# Antibody Fv design against the phage regulator AlpA

The target was AlpA, a phage transcriptional regulator from Desulfovibrio, with this sequence: MTTHEIMAIPPAIPLEGFVRTKQVLQMFPIGRTTLWRKIRAGKFPKPRKLGPKTSVWDVAELRALKDSIMREDGNEQF

The starting antibody Fv had these heavy and light chains: VH: QVQLQESGPGLVKPSETLSLTCSISGVSVRYYAWSWIRQSPGKGLEWIGYIFFGGTTYYNPSLKSRLTISVDTSKNQFSLKITSVTAADTAVYYCASSRPFRSFAAHYWGQGTPVTVSS VL: EIVLTQSPATLSVSPGGRASLSCRASQSVRNDLSWYQQKPGQAPRLVIYGASSRATDISPRFSGSRSGTDFNLTISRMQSGDFAVYFCQQTDSAPRTFGQGTKLEIK

Folding the sequences together gives this model.
């Protein structure tokens, strides 16, 4: 992490709409290679393709996944 | 505490559609990945597929052309349909849940519901 | 798809004894290997996840380990409730797959 990255305001993650890979990796701080491995393994939602090099995700689905990771229901604890 | 219960017809005729529902209590269907798994006599366990919250599905390729898994958030349920069934689809069907941080291991299981495909 | 080969098919152990069950993956599954116990007429029960982590309320008598693509479940001081069929499962790659099971029976 560089000094300017520490000082920068991170891009907003909207409450609804679509986000791209960079925003996904901000929400889920994993490597790009790990992300695609998880998608292939069925452990992360598949993106929608808007073009050959444009992958987007529904932000609502990503927020629900994040909430699922962070929550504890009464029968299991982290 | 999370509880899952399968429901649906125990007998299905060949070529028809097998349709099962899993009712969930103790947690919203929105918060886990949800799987269907079956166990046939002598063959052990077979993963059928699962659904993320929001509707993204992953199907076992051996069955994918005949499968639909869907979620009904208003009823807190998810469902399985297998079309064009044959005797090979006779099995005990389980619904199960898993958490992302548990390597998607199936932590909560329903009791299982037997389905026989026979004329 | 990834094939999980369990051995032996049947293992006979005296009460109080020690069981070691094997699961070999046809390729790397990292640590995404879990073990389930299934008693007659019941759903499977998660015992080990992540190769070596015990599920909630599982006795420390159960231990999981990994060496490359070889995984073991060890049960010490066997009790009557431990005699069951055990399945391994990998969740590293879709489709997720199970081993065919090892029946652990009283000697």
């Amino acid at each position: 992490m560089t000094t300017h990255e520490i000082m920068a305001i991170p891009p907003a993650i909207p409450l609804e709409g679509f986000v791209r890979t960079k925003q996904v990796l901000q929400m889920f701080p994993i490597g790009r290679t790990t992300l695609w491995r998880k998608i292939r393994a069925g452990k992360f939602p598949k993106p929608r393709k808007l073009g050959p090099k444009t992958s987007v995700w529904d932000v609502a689905e990503l927020r629900a996944l994040k909430d699922s990771i962070m929550r504890e229901d009464g029968n299991e604890q982290f | 505490q999370v509880q899952l219960q399968e429901s649906g017809p125990g007998l299905v005729k060949p070529s028809e559609t097998l349709s099962l529902t899993c009712s969930i209590s103790g947690v919203s269907v929105r918060y886990y990945a949800w799987s269907w798994i079956r166990q046939s006599p002598g063959k052990g366990l077979e993963w059928i597929g699962y659904i993320f919250f929001g509707g993204t599905t992953y199907y076992n390729p051996s069955l994918k052309s005949r499968l639909t898994i869907s979620v009904d958030t208003s009823k807190n349920q998810f469902s399985l349909k297998i079309t064009s069934v044959t005797a090979a689809d006779t099995a005990v069907y389980y619904c199960a849940s898993s958490r992302p941080f548990r390597s998607f291991a199936a932590h909560y299981w329903g009791q299982g519901t037997p389905v026989t495909v026979s004329s | 798809e990834i094939v999980l080969t369990q051995s032996p098919a049947t293992l006979s152990v005296s009460p109080g004894g020690r069981a070691s069950l094997s699961c070999r993956a046809s390729q790397s599954v990292r640590n995404d290997l879990s073990w389930y116990q299934q008693k007659p007429g019941q759903a499977p029960r998660l015992v080990i996840y992540g190769a070596s982590s015990r599920a909630t309320d599982i006795s420390p008598r159960f231990s999981g380990s990994r060496s490359g693509t070889d995984f073991n479940l060890t049960i010490s001081r066997m009790q009557s409730g431990d005699f069951a069929v055990y399945f391994c499962q990998q969740t590293d790659s879709a489709p997720r797959t199970f081993g065919q099971g090892t029946k652990l029976e009283i000697k």

The site covered the end of a target helix (Arg37 to Ala41), the following loop (Gly42 to Lys46), a later helix (Ala60 to Ile69) and the C-terminal tail. All structures, and all verdicts on whether binding changed, came from computation rather than measurement. Residues are numbered sequentially along each chain, not by an antibody scheme. Each candidate was compared with the parent sequence, meaning the best design up to that point.

## CDR-H3 and CDR-L3

Heavy-chain Tyr108Thr, in CDR-H3, left predicted affinity about level. Neither side chain made steady contact with the target, which probably explains the tolerance. Light-chain Tyr49 gained a hydrogen bond to target Glu76, but the parent sequence stayed as it was.

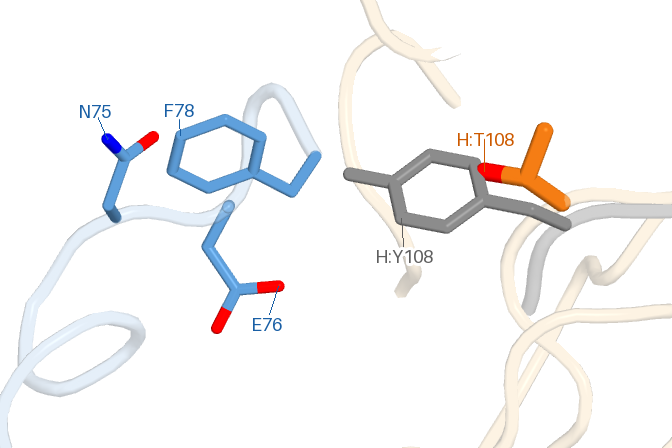
Heavy-chain Tyr108Thr with target Asn75, Glu76 and Phe78, showing the old side chain in gray, the new one in orange and target residues in blue. Only one of the repeated predictions is pictured each time, with dashes for its possible hydrogen bonds; only those that persist from model to model count as bonds in the text.

With light-chain Thr91Pro, in CDR-L3, the modelled interaction got weaker. The backbone of the threonine had hydrogen-bonded to target Lys43, whereas the proline could not be placed reliably. Proline restricts the backbone and may have distorted the loop. It was not kept.

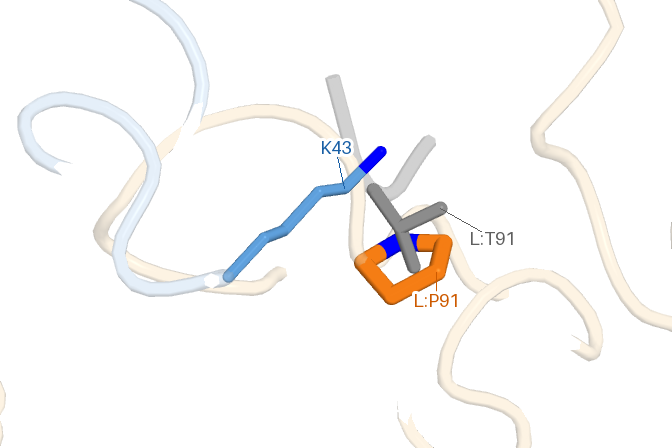
Light-chain Thr91Pro with target Lys43.

Light-chain Ala94Ile, in the same loop, raised predicted affinity. Alanine had only grazed target Arg40 and Ala41, while isoleucine packed against Ala41 and Gly42. Light-chain Arg96 also gained a hydrogen bond to the backbone of target Ala41. These small target residues leave room that a larger nonpolar side chain plausibly filled. The candidate became the parent sequence.

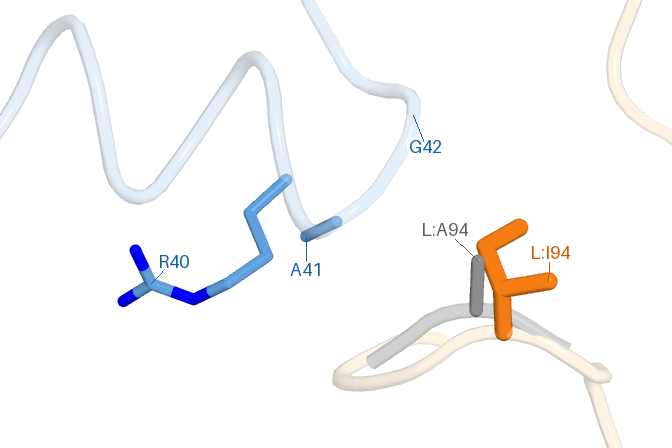
Light-chain Ala94Ile with target Arg40, Ala41 and Gly42.

## CDR-H1 and neighbouring loops

After heavy-chain Tyr31Val, in CDR-H1, the modelled interaction was much the same. Tyrosine had rested against target Asp67 and valine rested against Arg71, but both kept a backbone hydrogen bond to target Ser68. The ring therefore seemed dispensable, though the replacement was not adopted.

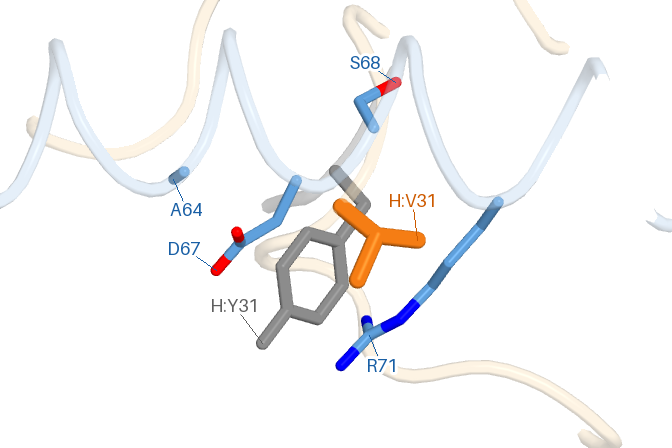
Heavy-chain Tyr31Val with target Ala64, Asp67, Ser68 and Arg71.

Heavy-chain Tyr32Arg/Arg99Ser, spanning CDR-H1 and CDR-H3, also preserved predicted affinity. Position 32 went from brushing target Ser68 and Arg71 to brushing Ser68 and Glu72. Heavy-chain Arg99 had packed on target Glu72, whereas serine just reached Ser68, and heavy-chain Phe52 picked up contact with target Leu65. The replacements may have been individually neutral or may have offset each other. Neither was retained.

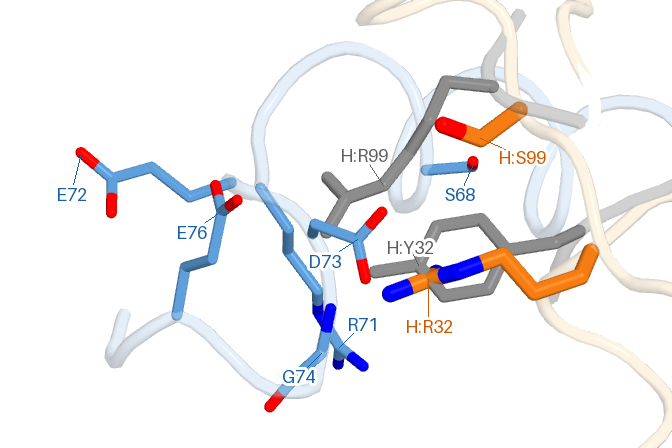
Heavy-chain Tyr32Arg/Arg99Ser with target Ser68, Arg71, Glu72, Asp73 and Glu76.

The modelled interaction got stronger with heavy-chain Tyr32Thr/Tyr50Leu, in CDR-H1 and CDR-H2. Threonine, like the tyrosine before it, lay only lightly against target Ser68. Leucine gave up a hydrogen bond to the backbone of target Gly42 and scarcely touched that residue. Heavy-chain Tyr58 gained a hydrogen bond to the backbone of target Lys46, while heavy-chain Tyr31 lost its packing on target Asp67.

Smaller side chains may have let CDR-H2 settle against the target loop, but neither replacement was tested alone. Both entered the parent sequence.

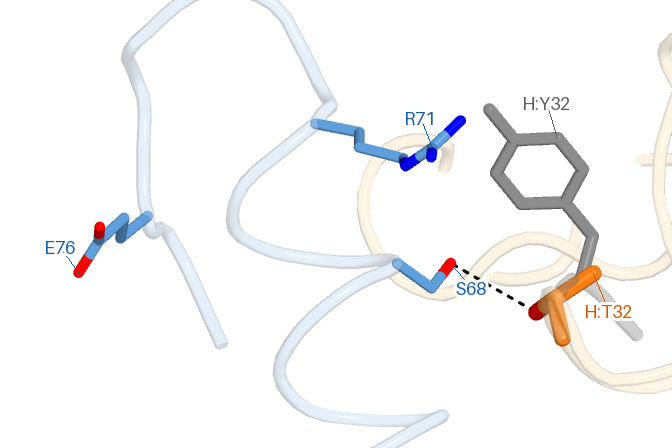
Heavy-chain Tyr32Thr with target Ser68, Arg71 and Glu76.

## CDR-H2 at the target loop

Heavy-chain Tyr58Phe, in CDR-H2, made no clear difference to predicted affinity. Tyrosine had hydrogen-bonded to the backbone of target Ile39, Phe44 and Lys46, and packed on Gly42 and Lys46. Phenylalanine, lacking the hydroxyl, kept only the packing. Light-chain Arg30 also lost contact with target Arg37, and light-chain Thr91 lost its bond to target Lys43. The lost hydrogen bonds apparently contributed little on balance. Tyrosine remained in the parent sequence.

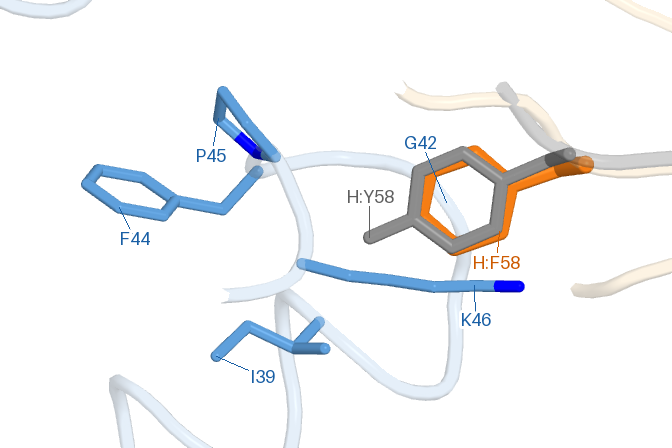
Heavy-chain Tyr58Phe with target Ile39, Gly42, Phe44, Pro45 and Lys46.

Heavy-chain Tyr58Met made predicted affinity fall sharply. Methionine lost the same hydrogen bonds as phenylalanine and still packed on target Gly42 and Lys46, so the contacts alone did not explain the difference. A flat, rigid ring may cover this exposed backbone better than a flexible chain does. The candidate was dropped.

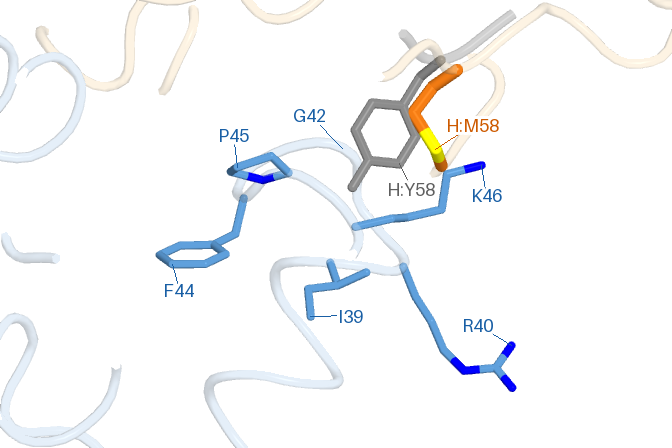
Heavy-chain Tyr58Met with target Ile39, Arg40, Gly42, Phe44, Pro45 and Lys46.

With heavy-chain Tyr58Trp, the modelled interaction held steady. Tryptophan made none of tyrosine's hydrogen bonds but packed on target Ile39 as well as Gly42 and Lys46. This supported the idea that an aromatic face mattered more than the hydroxyl. The parent sequence again kept tyrosine.

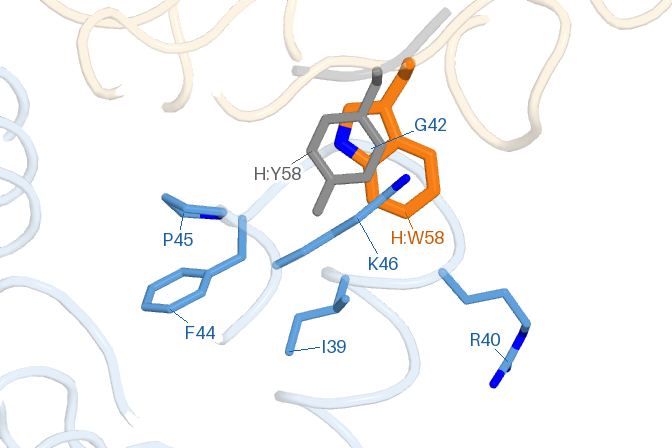
Heavy-chain Tyr58Trp with target Ile39, Arg40, Gly42, Phe44, Pro45 and Lys46.

## The light chain near target Ala41 and Lys43

Predicted affinity fell with light-chain Asp32Val, in CDR-L1. Aspartate had formed a salt bridge with target Lys43, which the uncharged valine hardly reached. Light-chain Asp92 took up a salt bridge with that lysine, but light-chain Arg30 lost its packing on target Arg37 and came close to Lys43, positive charge against positive charge. The substitute pairing seemed insufficient, and Asp32 stayed.

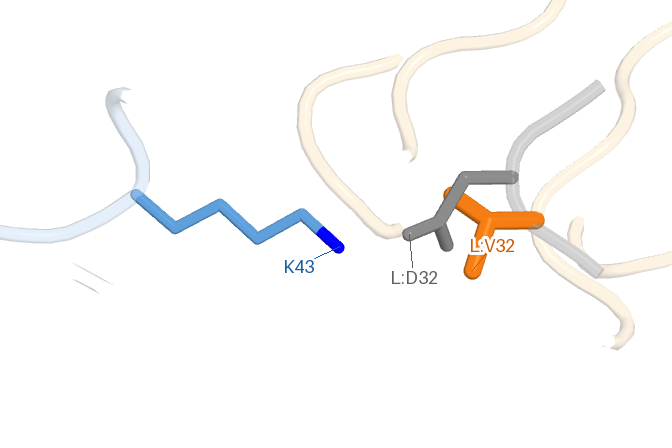
Light-chain Asp32Val with target Lys43.

Light-chain Ser93Gln, in CDR-L3, left the modelled interaction essentially unchanged. Serine had skimmed target Ala41 and glutamine found no lasting partner, suggesting a peripheral position. The replacement was not carried forward.

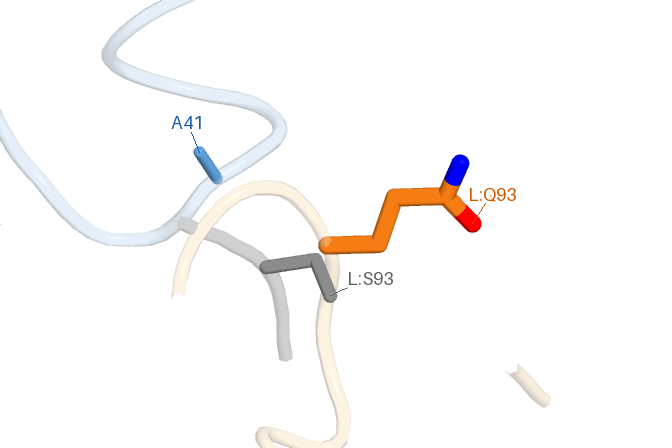
Light-chain Ser93Gln with target Ala41.

## Both chains around target Gly42

Combining heavy-chain Phe52Tyr in CDR-H2 with light-chain Ile94Ala gave about the same predicted affinity as the parent sequence. Phenylalanine had packed on target Lys43, Phe44 and Pro45. Tyrosine kept the packing on Phe44 and Pro45 and hydrogen-bonded to the backbone from Gly42 to Phe44. The returning alanine packed on target Ala41 but no longer on Gly42.

Elsewhere, heavy-chain Tyr58 packed on target Ile39, and heavy-chain Phe101 gained packing on target Ile30 and a backbone hydrogen bond to Lys38. Since isoleucine had earlier outperformed alanine, the tyrosine may have compensated for its removal, but it was never tested alone. Neither replacement was kept.

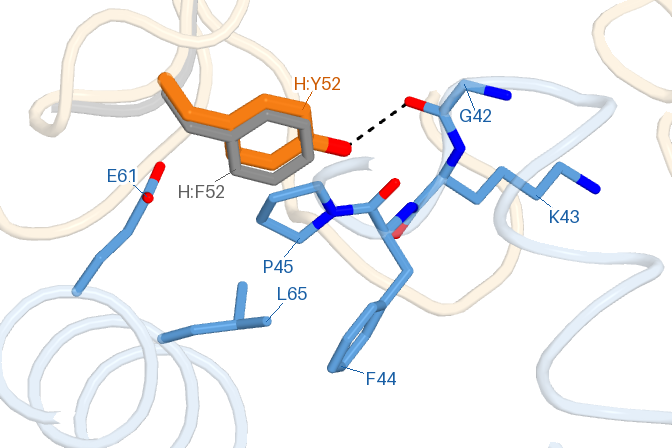
Heavy-chain Phe52Tyr with target Gly42, Lys43, Phe44, Pro45, Glu61 and Leu65.

Light-chain Ile94Glu weakened the modelled interaction. Isoleucine's packing on target Ala41 and Gly42 gave way to glancing contact with Arg40 and Ala41, and no salt bridge formed with the arginine. A carboxylate probably suited this small nonpolar patch poorly, so the parent sequence retained isoleucine.

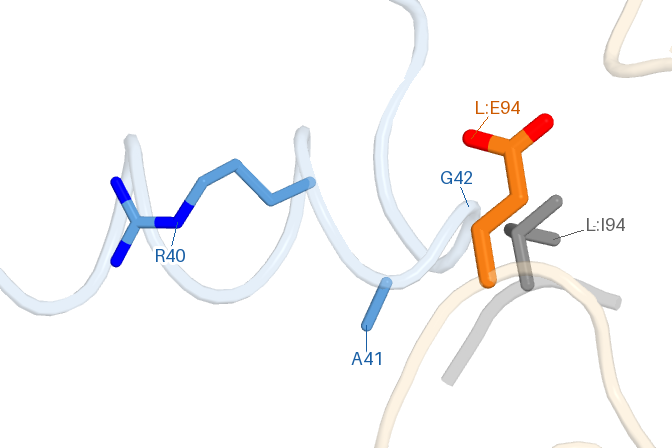
Light-chain Ile94Glu with target Arg40, Ala41 and Gly42.

Predicted affinity rose with heavy-chain Phe104Asn, in CDR-H3. Phenylalanine had packed on target Lys43, whereas asparagine made only light contact from Ala41 to Lys43. The new contacts appeared at heavy-chain Phe101, which packed on target Ile30 and hydrogen-bonded through its backbone to Lys38 and to the backbone of Lys43. Removing a bulky ring may have let the loop seat more deeply, although some of these contacts had appeared earlier without a net gain. This became the new parent sequence.

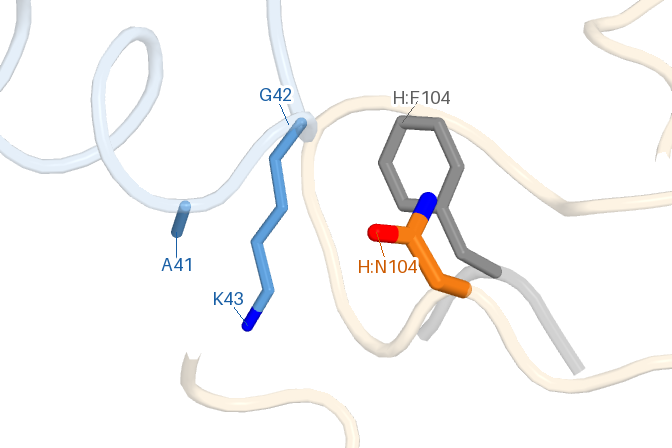
Heavy-chain Phe104Asn with target Ala41, Gly42 and Lys43.

Heavy-chain Tyr58Leu left the modelled interaction far weaker. Leucine lost tyrosine's hydrogen bonds and its packing, merely brushing the target from Ile39 to Gly42. Heavy-chain Leu50 and Asn104 gained packing on target Gly42 and Lys43 respectively, evidently without making up the loss. As with methionine, hydrophobicity without a ring seemed inadequate, and the candidate was set aside.

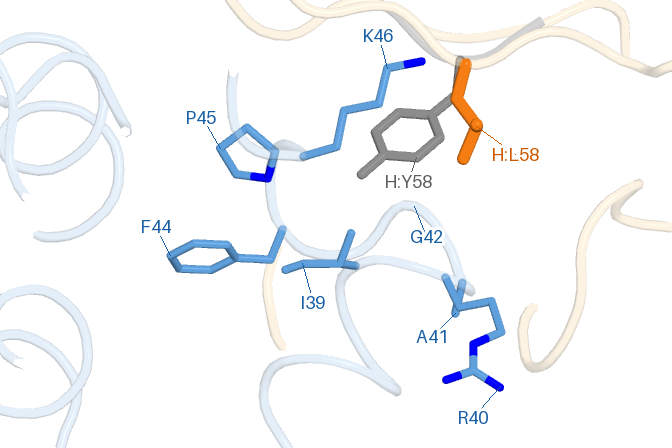
Heavy-chain Tyr58Leu with target Ile39, Arg40, Ala41, Gly42, Phe44, Pro45 and Lys46.

## The resulting design

The best design carried heavy-chain Tyr32Thr/Tyr50Leu/Phe104Asn and light-chain Ala94Ile: VH: QVQLQESGPGLVKPSETLSLTCSISGVSVRYTAWSWIRQSPGKGLEWIGLIFFGGTTYYNPSLKSRLTISVDTSKNQFSLKITSVTAADTAVYYCASSRPFRSNAAHYWGQGTPVTVSS VL: EIVLTQSPATLSVSPGGRASLSCRASQSVRNDLSWYQQKPGQAPRLVIYGASSRATDISPRFSGSRSGTDFNLTISRMQSGDFAVYFCQQTDSIPRTFGQGTKLEIK

Its predicted affinity was far above that of the starting Fv, with moderate confidence in the modelled interface.

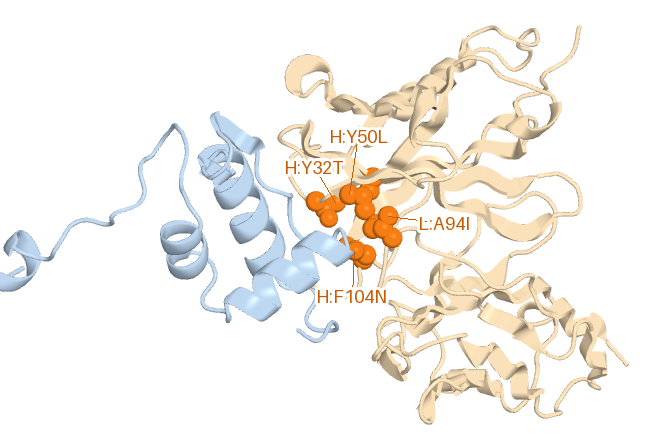
The whole final complex, with the target in pale blue, the binder in pale orange and the side chains that differ from the start as orange spheres.

## What the predictions favored at this site

The predictions favored close coverage of the target from Ala41 to Lys46. Heavy-chain position 58 needed an aromatic ring over target Gly42 and Lys46, with tyrosine, phenylalanine and tryptophan all serving. Light-chain position 94 did best with the nonpolar bulk of isoleucine against target Ala41, and light-chain position 32 favored aspartate opposite target Lys43.

In the final model, heavy-chain Phe52 lay along the same target loop, and heavy-chain Phe101 sat among target Phe28, Ile30, Phe44, Ile69 and Phe78, though Phe101 itself was never varied. Smaller side chains were favored at heavy-chain position 104 and, as a pair, at 32 and 50. Heavy-chain positions 31 and 108 and light-chain position 93 tolerated the replacements tried.

The predictions argued against methionine or leucine at heavy-chain position 58. In the light chain, they disfavored proline at 91, glutamate at 94 and exchanging the charge of Asp32 for valine.